# Reading an antibody interface on an ArsR-type protein

The starting design is an antibody Fv that sits across several helices and connecting loops of its target, an HTH arsR-type domain-containing protein from Pseudomonadota. Every structure here, and every gain or loss in binding, is a computational estimate rather than a measurement.

Target sequence: MSTANVDQALLKQLQALSNANRLQIMAWILQPREHFEAQIDGDLVDDGVCVGRIVDKIGLSQPTVTAHMKVLADAGLVTSKKIKNWVFYKPVRAELQRFRALINTLPIDQADAN

Starting design: VH: DVQLQESGPSLVKPSQTLSLTCSVTGDSIIDEFWSWIRKFPGNRLEYMGYVGDFPLDFYNPSLKSRISITRDTSKNQYYLDLNSVTTEDTATYYCANDKGDYWGQGTLVTVSA VL: DIVLTQSPATLSVTPGNSVSLSCRASQSISRNLHWYQQKSHESPRLLIKYASKLESGIPSRFRGRGRGTRFRLSINSVETEDFGMYFCQQGYQNPLTFGGGTKLEIK

Predicted complex (target, then binder):
């Protein structure tokens, strides 16, 4: 098999996660009740985490957080929803499960493969 | 103990390109957004733009496409290029991170014939 | 662009007295307002993020408050090291913008 078998969706997701801030944001929004206080407009799990909560926690400017979230969204790892005037972000758990499964196809247990 | 240090010319002639380097020590630039800010005579501060990873950059529209901010992660440096300068571009130029907790000392650039 | 208007432009104070500096935004920026101090011949120093979060190493006599369009920086019992320029900066929307500054000087 040639190196042309690289899954392009996997590659895009690796590129999206190859940044400490984006990885940190993903870790937080995957367990939003552990990292964020309850929200008035929108449920942390059902609706997602408000962009303002992410900005406050990570310490970056709001345009910088929005740029990071767009990279994650373009890779299919998050979705957004608008409630009133606020944007909320959810992880796409099915895509993260698929990402993990694809990583598990690496033959790391075959030390003596010829 | 992250430190930022601006370097480049202190005098530039009108119509030339102003080129500055920010050297970062104590941490890698790869994960953060890195900005240029300038302070004009009279204490007015202007946010010029930033560079991030991938194609994540921003340039202040007031600079009308004269600006380019780039980075070289192997040298742990990022750069400002400002084309077609005039005397109105005379300012102290600072590099800083997006969080705003690390700034260089600033470098005065004078644009004069 | 979001305009930040600082007042007063200059504030004269005797050390030991308390002061308050204002920053007004041309539109709501929620709590996305930061305060910097800049002394002569130094770089800006971040004091407060997100209206009220004191940065590590900043004395507790500095206090920020506000939300929406109106923000204040208070300094309780001004010390001689506090004299210099104070800038507010919004982090809500590109381009990021700074206020015109307030000069804090000895009376």
């Amino acid at each position: 098999m040639s190196t042309a078998n690289v899954d392009q969706a996997l590659l895009k997701q690796l590129q999206a996660l190859s940044n400490a801030n984006r990885l940190q944001i993903m870790a937080w929004i995957l367990q939003p009740r552990e990292h964020f206080e309850a929200q008035i407009d929108g449920d942390l799990v059902d609706d997602g985490v408000c962009v303002g909560r992410i900005v406050d926690k990570i310490g970056l400017s709001q345009p910088t957080v929005t740029a990071h979230m767009k990279v994650l969204a373009d890779a299919g790892l998050v979705t957004s929803k608008k409630i009133k005037n606020w944007v909320f972000y959810k992880p796409v758990r099915a895509e993260l499960q698929r990402f993990r499964a694809l990583i598990n196809t690496l033959p790391i247990d075959q030390a003596d493969a010829n | 103990d992250v430190q930022l240090q601006e370097s480049g010319p202190s005098l530039v002639k009108p119509s030339q390109t102003l080129s500055l380097t920010c050297s970062v020590t104590g941490d890698s630039i790869i994960d953060e957004f890195w900005s240029w800010i300038r302070k004009f005579p009279g204490n007015r501060l202007e946010y010029m733009g930033y560079v991030g990873d991938f194609p994540l950059d921003f340039y202040n529209p007031s600079l009308k496409s004269r600006i380019s901010i780039t980075r070289d992660t192997s040298k742990n440096q990022y750069y400002l290029d400002l084309n077609s300068v005039t005397t109105e571009d005379t300012a102290t130029y600072y590099c800083a991170n997006d969080k705003g907790d690390y700034w260089g000392q600033g470098t005065l650039v004078t644009v004069s014939a | 662009d979001i305009v930040l208007t600082q007042s007063p432009a200059t504030l004269s104070v005797t050390p030991g007295n308390s002061v308050s500096l204002s920053c007004r935004a041309s539109q709501s920026i929620s709590r996305n307002l930061h305060w910097y101090q800049q002394k002569s011949h130094e770089s800006p120093r971040l004091l407060i993020k997100y209206a009220s979060k004191l940065e590590s190493g900043i004395p507790s006599r500095f206090r920020g408050r506000g939300r929406g369009t109106r923000f204040r920086l208070s300094i309780n019992s001004v010390e001689t090291e506090d004299f210099g320029m104070y800038f507010c900066q919004q982090g809500y929307q590109n381009p990021l913008t700074f206020g015109g500054g307030t000069k804090l000087e000895i009376k």

Numbering runs sequentially along each chain and follows no antibody scheme. Heavy-chain D31, E32 and D53 meet the target's polar stretch from N19 to R22, while heavy-chain F33 and L56 lie along the helix bearing T64 to V71. Heavy-chain D98 hydrogen-bonds to target S61 and T64. Light-chain CDR-L2 covers the target from V55 to L60, and CDR-L3 meets S61 to P63.

## Mutant 1

Heavy-chain L56 packs on target A67 and V71. Light-chain G91 makes a backbone hydrogen bond with target Q62, Q93 grazes target P63, and L96 rests on target S61 and P63. Is the mutant with heavy-chain L56->M + light-chain G91->N + Q93->K + L96->F predicted to bind more strongly?

Prediction: No, it appears to bind far more weakly, and no reliable pose emerges. Larger side chains in CDR-L3 may crowd the target, but no single swap can be blamed.

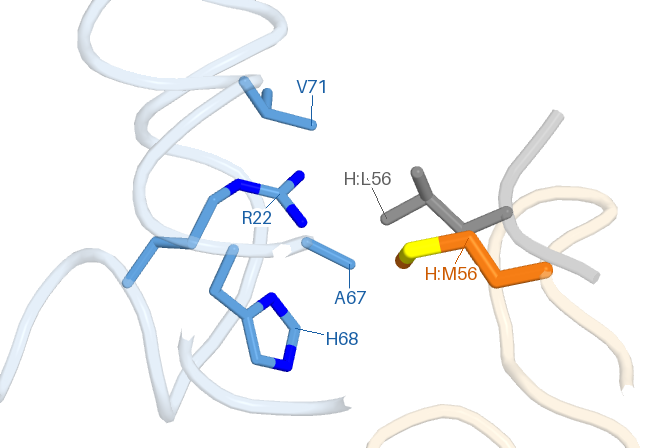
Heavy-chain L56->M near target R22, A67, H68 and V71, with the old side chain gray, the new one orange and target residues blue. Throughout, dashed lines are the polar contacts of just the one model drawn; a bond that most other predictions lack is treated as absent in the text.

## Mutant 2

Heavy-chain Y50 brushes target P63 and T64, and K99 packs on target L60. Light-chain G91 bonds to target Q62, and L96 touches target S61 and P63. Does binding rise after heavy-chain Y50->W + K99->V + light-chain G91->Y + L96->W?

Prediction: No, modelled binding falls. Light-chain Y91 packs on target S61 and P63 but lacks the backbone bond, and W96 keeps only P63. Neither new heavy-chain residue makes steady contact, and hydrogen bonds to target N21 and G59 disappear elsewhere. The bulky rings may shift the fit.

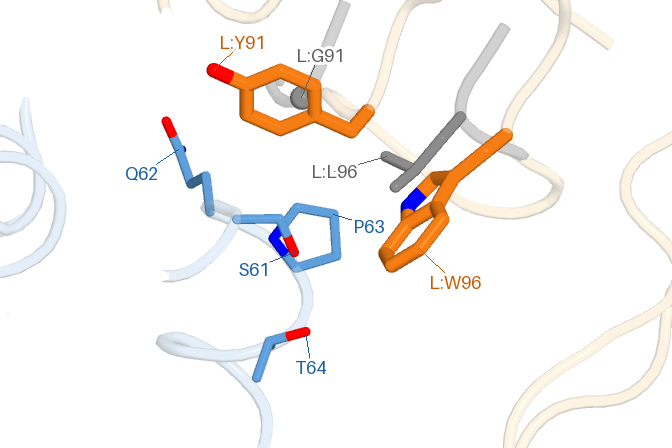
Light-chain L96->W + G91->Y beside target S61, Q62, P63 and T64.

## Mutant 3

Heavy-chain F33 packs on target T64, A67 and H68, while D53 hydrogen-bonds to target N19 and forms a salt bridge with R22. Light-chain Y92 leans on target Q62, and Q93 skims target P63. What does heavy-chain F33->Y + D53->S + light-chain Y92->F + Q93->G do to binding?

Prediction: It is expected to impair it severely, leaving the pose uncertain. Serine cannot form the salt bridge, and tyrosine adds a hydroxyl to a packed ring. Either could contribute.

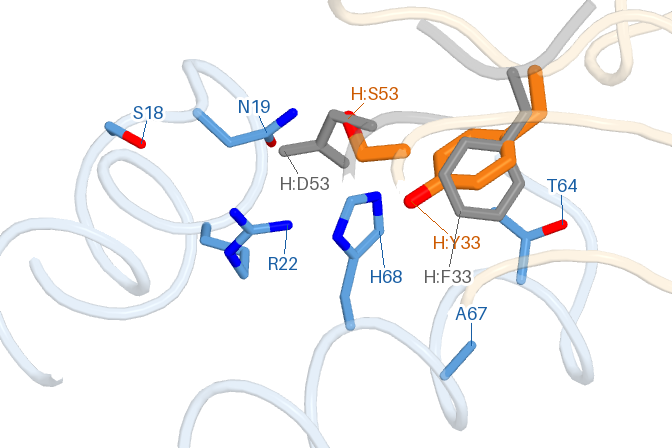
Heavy-chain F33->Y + D53->S with target N19, R22, T64, A67 and H68.

## Mutant 4

Heavy-chain D31 packs on target N19 and A20 and hydrogen-bonds along N19 to N21. Light-chain Y50 covers target V55, D56 and G59 and bonds to the backbone of V55 and L60. Light-chain G91 and Y92 meet target Q62. Is heavy-chain D31->E + light-chain Y50->P + G91->L + Y92->I predicted to strengthen binding?

Prediction: No, it appears to weaken it. Heavy-chain E31 holds target N19 and A20 but loses N21. Light-chain L91 keeps the backbone bond and adds packing on target S61, but I92 makes only glancing contact and P50 none that lasts. Losing the ring and hydroxyl of light-chain Y50 is a plausible cost.

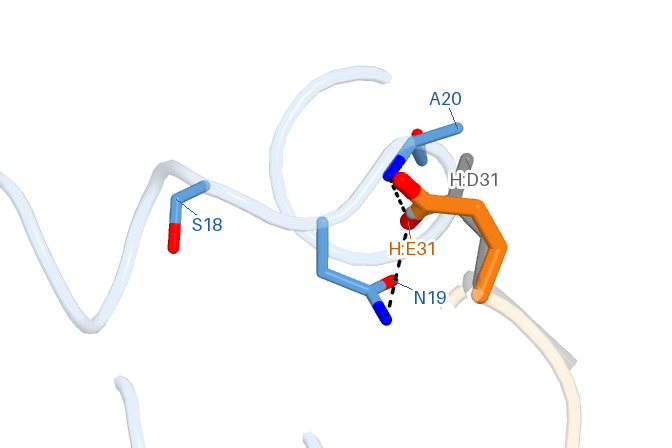
Heavy-chain D31->E beside target S18, N19 and A20.

## Mutant 5

Heavy-chain D98 hydrogen-bonds to target S61 and T64 and packs on L60 and T64. Light-chain G91 bonds to target Q62, and Q93 grazes target P63. Does binding rise after heavy-chain D98->W + light-chain G91->A + Q93->Y?

Prediction: No, computed binding falls sharply, with no dependable pose. A small carboxylate suits the target's serine and threonine hydroxyls. Tryptophan probably cannot replace it, though the other swaps may matter too.

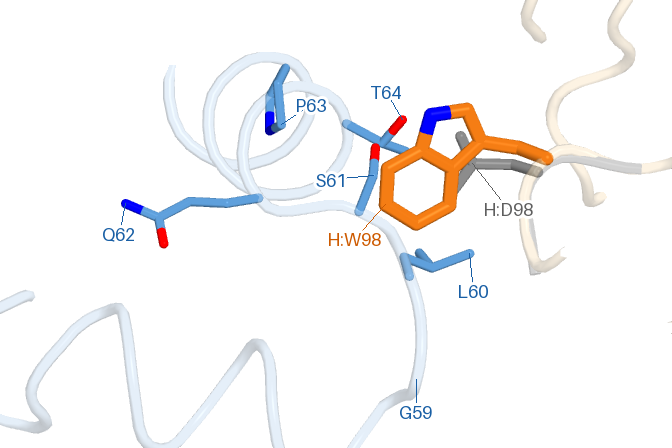
Heavy-chain D98->W, laid onto the earlier design's pose, near target L60, S61 and T64.

## Mutant 6

Heavy-chain I30 only brushes target N19, and K99 packs on target L60. Light-chain E55 has no steady contact, and G91 bonds to target Q62. What does heavy-chain I30->R + K99->R + light-chain E55->D + G91->I do to binding?

Prediction: It improves modelled binding. Heavy-chain R30 hydrogen-bonds to target S18, and R99 keeps L60 while bonding to target N21 and the backbone of I58. Light-chain I91 retains the backbone bond and packs on target S61, while D55 stays out of contact.

Arginine's reach and hydrogen-bond donors probably help offset contacts lost elsewhere with target D56, G59 and L60, though no swap is tested alone. All four carry forward in the best design so far.

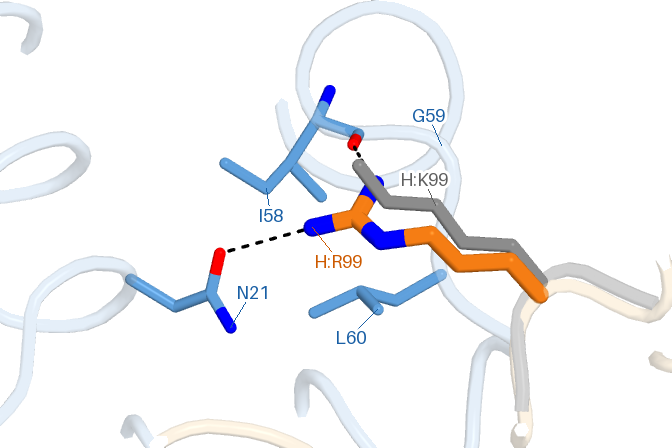
Heavy-chain K99->R among target N21, I58, G59 and L60.

## Mutant 7

Heavy-chain E32 hydrogen-bonds to target N21, and D98 to target S61 and T64. Light-chain Y50 packs on target V55 and G59 and bonds to the backbone of V55 and L60. Is heavy-chain E32->L + D98->L + light-chain Y50->G predicted to bind more strongly than the best design so far?

Prediction: No, it appears far weaker, and its placement is unresolved. Neither leucine nor glycine offers side-chain hydrogen bonds, so separate parts of the interface probably lose their hold together.

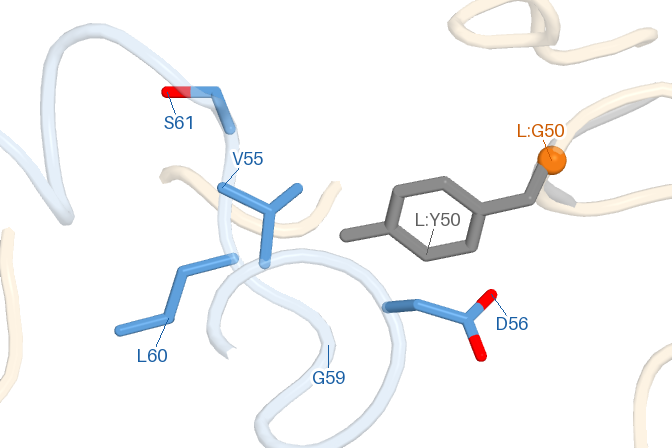
Light-chain Y50->G, laid onto the earlier design's pose, near target V55, D56, G59 and L60.

## Mutant 8

Heavy-chain F54, in CDR-H2, makes no steady contact with the target. Does binding rise after heavy-chain F54->L?

Prediction: Yes, computed binding rises. The leucine packs on target V71. Elsewhere, light-chain N32 gains a hydrogen bond to target Q62, and heavy-chain L56 loses target A67. This lone swap earns the credit, probably because leucine's shape fits against the valine better than a flat ring does. It joins the best design so far.

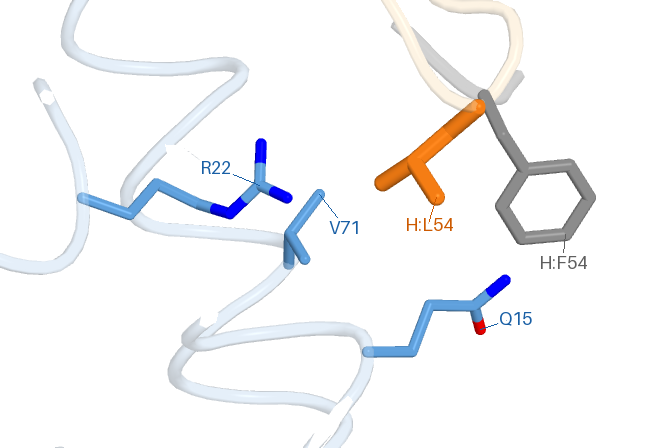
Heavy-chain F54->L near target Q15, R22 and V71.

## Mutant 9

Heavy-chain D31 grips target N19 to N21, and F33 packs on target T64, A67 and H68. Heavy-chain Y50 skims target P63 and T64, while R99 engages target N21, I58 and L60. What does heavy-chain D31->S + F33->L + Y50->W + R99->S do to binding?

Prediction: It is expected to impair it greatly, and no trustworthy pose is found. Serine lacks arginine's reach and aspartate's charge, and leucine covers less surface than phenylalanine. These costs may add up.

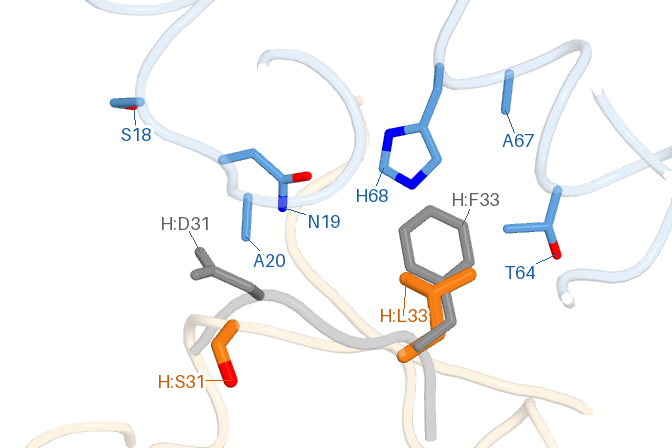
Heavy-chain D31->S + F33->L with target N19, A20, T64, A67 and H68.

## Mutant 10

Heavy-chain F33 lies against the target helix at T64, A67 and H68. Is the heavy-chain F33->K mutant predicted to bind more strongly?

Prediction: No, it appears to bind far more weakly, without a reliable pose. Here the loss belongs to one swap. Lysine probably fails to replace the ring's broad packing and puts a charge where water is scarce.

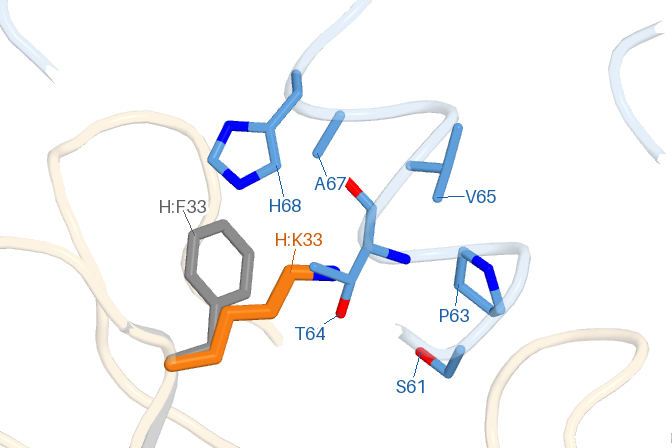
Heavy-chain F33->K, laid onto the earlier design's pose, near target T64, A67 and H68.

## Mutant 11

Heavy-chain D31 bonds along target N19 to N21, F33 covers target T64, A67 and H68, and light-chain Y92 rests on target Q62. Does binding rise after heavy-chain D31->T + F33->K + light-chain Y92->L?

Prediction: No, modelled binding falls steeply, and the pose is again uncertain. Heavy-chain F33->K is enough for such a loss, so little can be learned about its companions except that they do not rescue it.

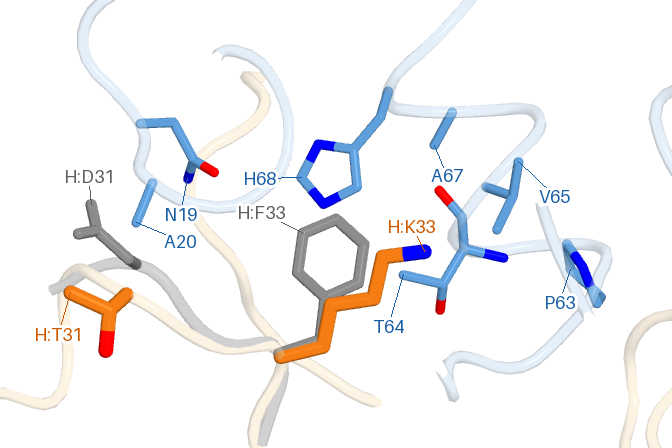
Heavy-chain F33->K + D31->T, laid onto the earlier design's pose, with target N19, A20, T64, A67 and H68.

## Mutant 12

Heavy-chain Y50 grazes target P63 and T64, D98 bonds to target S61 and T64, and R99 engages target N21, I58 and L60. Light-chain I91 packs on target S61 and bonds to Q62. What does heavy-chain Y50->F + D98->S + R99->K + light-chain I91->L do to binding?

Prediction: It severely impairs computed binding, leaving no clear pose. The starting design holds its pose with heavy-chain K99, so heavy-chain D98->S is a likelier suspect. Every mutant replacing that aspartate loses its pose, though always alongside other swaps.

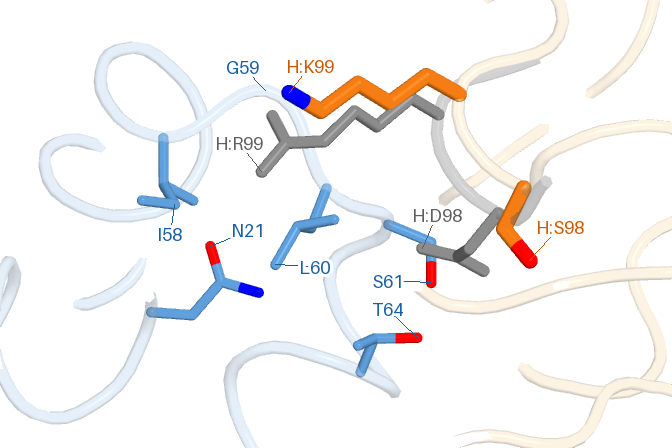
Heavy-chain R99->K + D98->S with target N21, I58, L60, S61 and T64.

## Mutant 13

Heavy-chain P55 has no steady contact, L56 now packs only on target V71, and light-chain N94 touches target P63. Is heavy-chain P55->E + L56->M + light-chain N94->D predicted to strengthen binding?

Prediction: Yes, it appears to bind more strongly. Heavy-chain M56 spans target A67 and V71, E55 makes no steady contact, and light-chain D94 stays on target P63. Heavy-chain Y50 gains packing on target T64 as F33 loses A67.

Methionine's flexible length may suit this nonpolar patch, but it also appears in mutant 1, so context matters and the credit cannot be divided. All three swaps enter the best design so far.

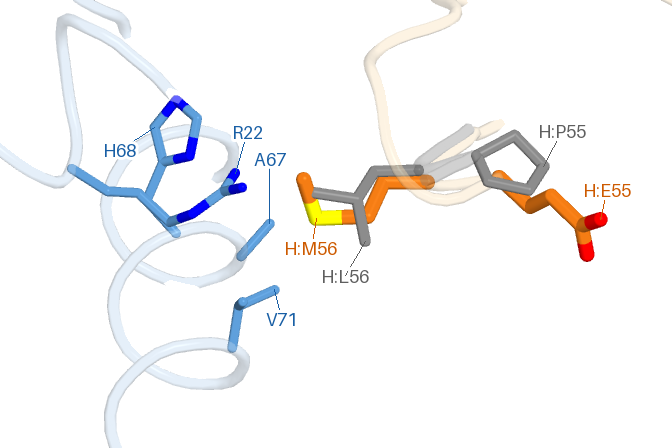
Heavy-chain L56->M + P55->E near target R22, A67, H68 and V71.

## Mutant 14

Heavy-chain D53 bonds to target N19 and forms a salt bridge with R22. Light-chain I91 meets target S61 and Q62, and Y92 packs on Q62. Does binding rise after heavy-chain D53->Q + light-chain I91->L + Y92->F?

Prediction: No, modelled binding falls. Heavy-chain Q53 hydrogen-bonds to target S18, N19 and R22, but the salt bridge is gone. The swapped light-chain residues keep their contacts, while light-chain Y50 loses its bond to target V55. Neutral hydrogen bonds may be a poor substitute for the charge pair.

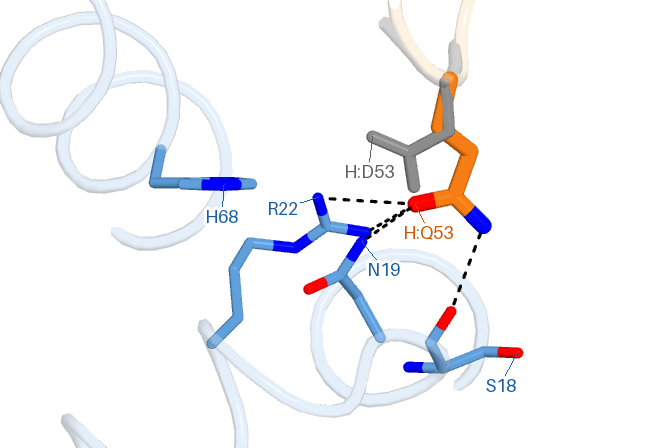
Heavy-chain D53->Q beside target S18, N19, R22 and H68.

## Mutant 15

In the best design so far, heavy-chain L54 packs on target Q15 and V71. What does heavy-chain L54->I do to binding?

Prediction: It impairs computed binding. The isoleucine only grazes target Q15, R22 and V71. It matches leucine in size but branches closer to the backbone, so shape probably makes the difference.

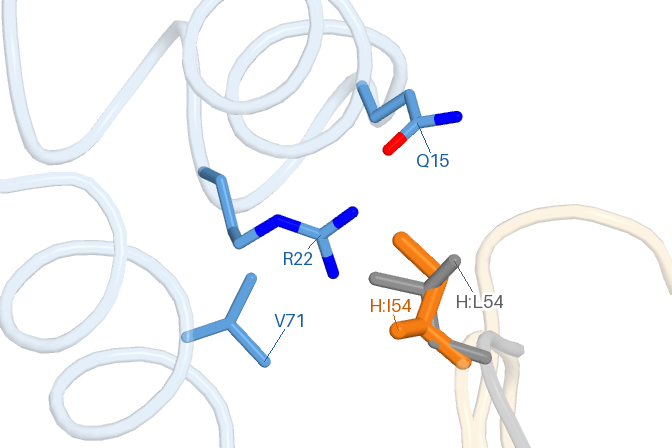
Heavy-chain L54->I near target Q15, R22 and V71.

## What this target wants

The best design overall is mutant 13, which has a confidently modelled interface and is predicted to bind far better than the start. It carries heavy-chain I30->R + F54->L + P55->E + L56->M + K99->R and light-chain E55->D + G91->I + N94->D.

Final design: VH: DVQLQESGPSLVKPSQTLSLTCSVTGDSIRDEFWSWIRKFPGNRLEYMGYVGDLEMDFYNPSLKSRISITRDTSKNQYYLDLNSVTTEDTATYYCANDRGDYWGQGTLVTVSA VL: DIVLTQSPATLSVTPGNSVSLSCRASQSISRNLHWYQQKSHESPRLLIKYASKLDSGIPSRFRGRGRGTRFRLSINSVETEDFGMYFCQQIYQDPLTFGGGTKLEIK

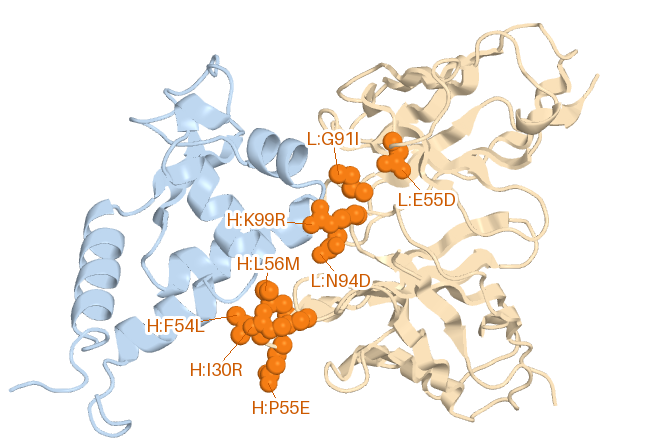
The final complex, with the target pale blue, the binder pale orange and side chains that differ from the start as orange spheres.

The predictions favor well-shaped nonpolar side chains along the target's T64 to V71 helix. Single swaps give the firmest evidence: heavy-chain F33 is preferred to lysine, and heavy-chain L54 to phenylalanine or isoleucine. Heavy-chain M56 extends this packing.

On evidence from grouped swaps, they favor hydrogen-bonding partners for target S18 to R22, supplied by heavy-chain R30, D31, E32 and R99, with the negative charge of D53 facing R22. Around the target's G59 to S61 loop, they favor heavy-chain D98 for the S61 and T64 hydroxyls and light-chain Y50 for the exposed backbone. Light-chain K53 pairs with target D56, and light-chain I91, Y92, D94 and L96 cover target S61 to P63.

The predictions discourage putting lysine at heavy-chain position 33, removing the charge of heavy-chain D53 or D98, stripping the ring from light-chain Y50, and crowding CDR-L3 with additional large aromatic side chains.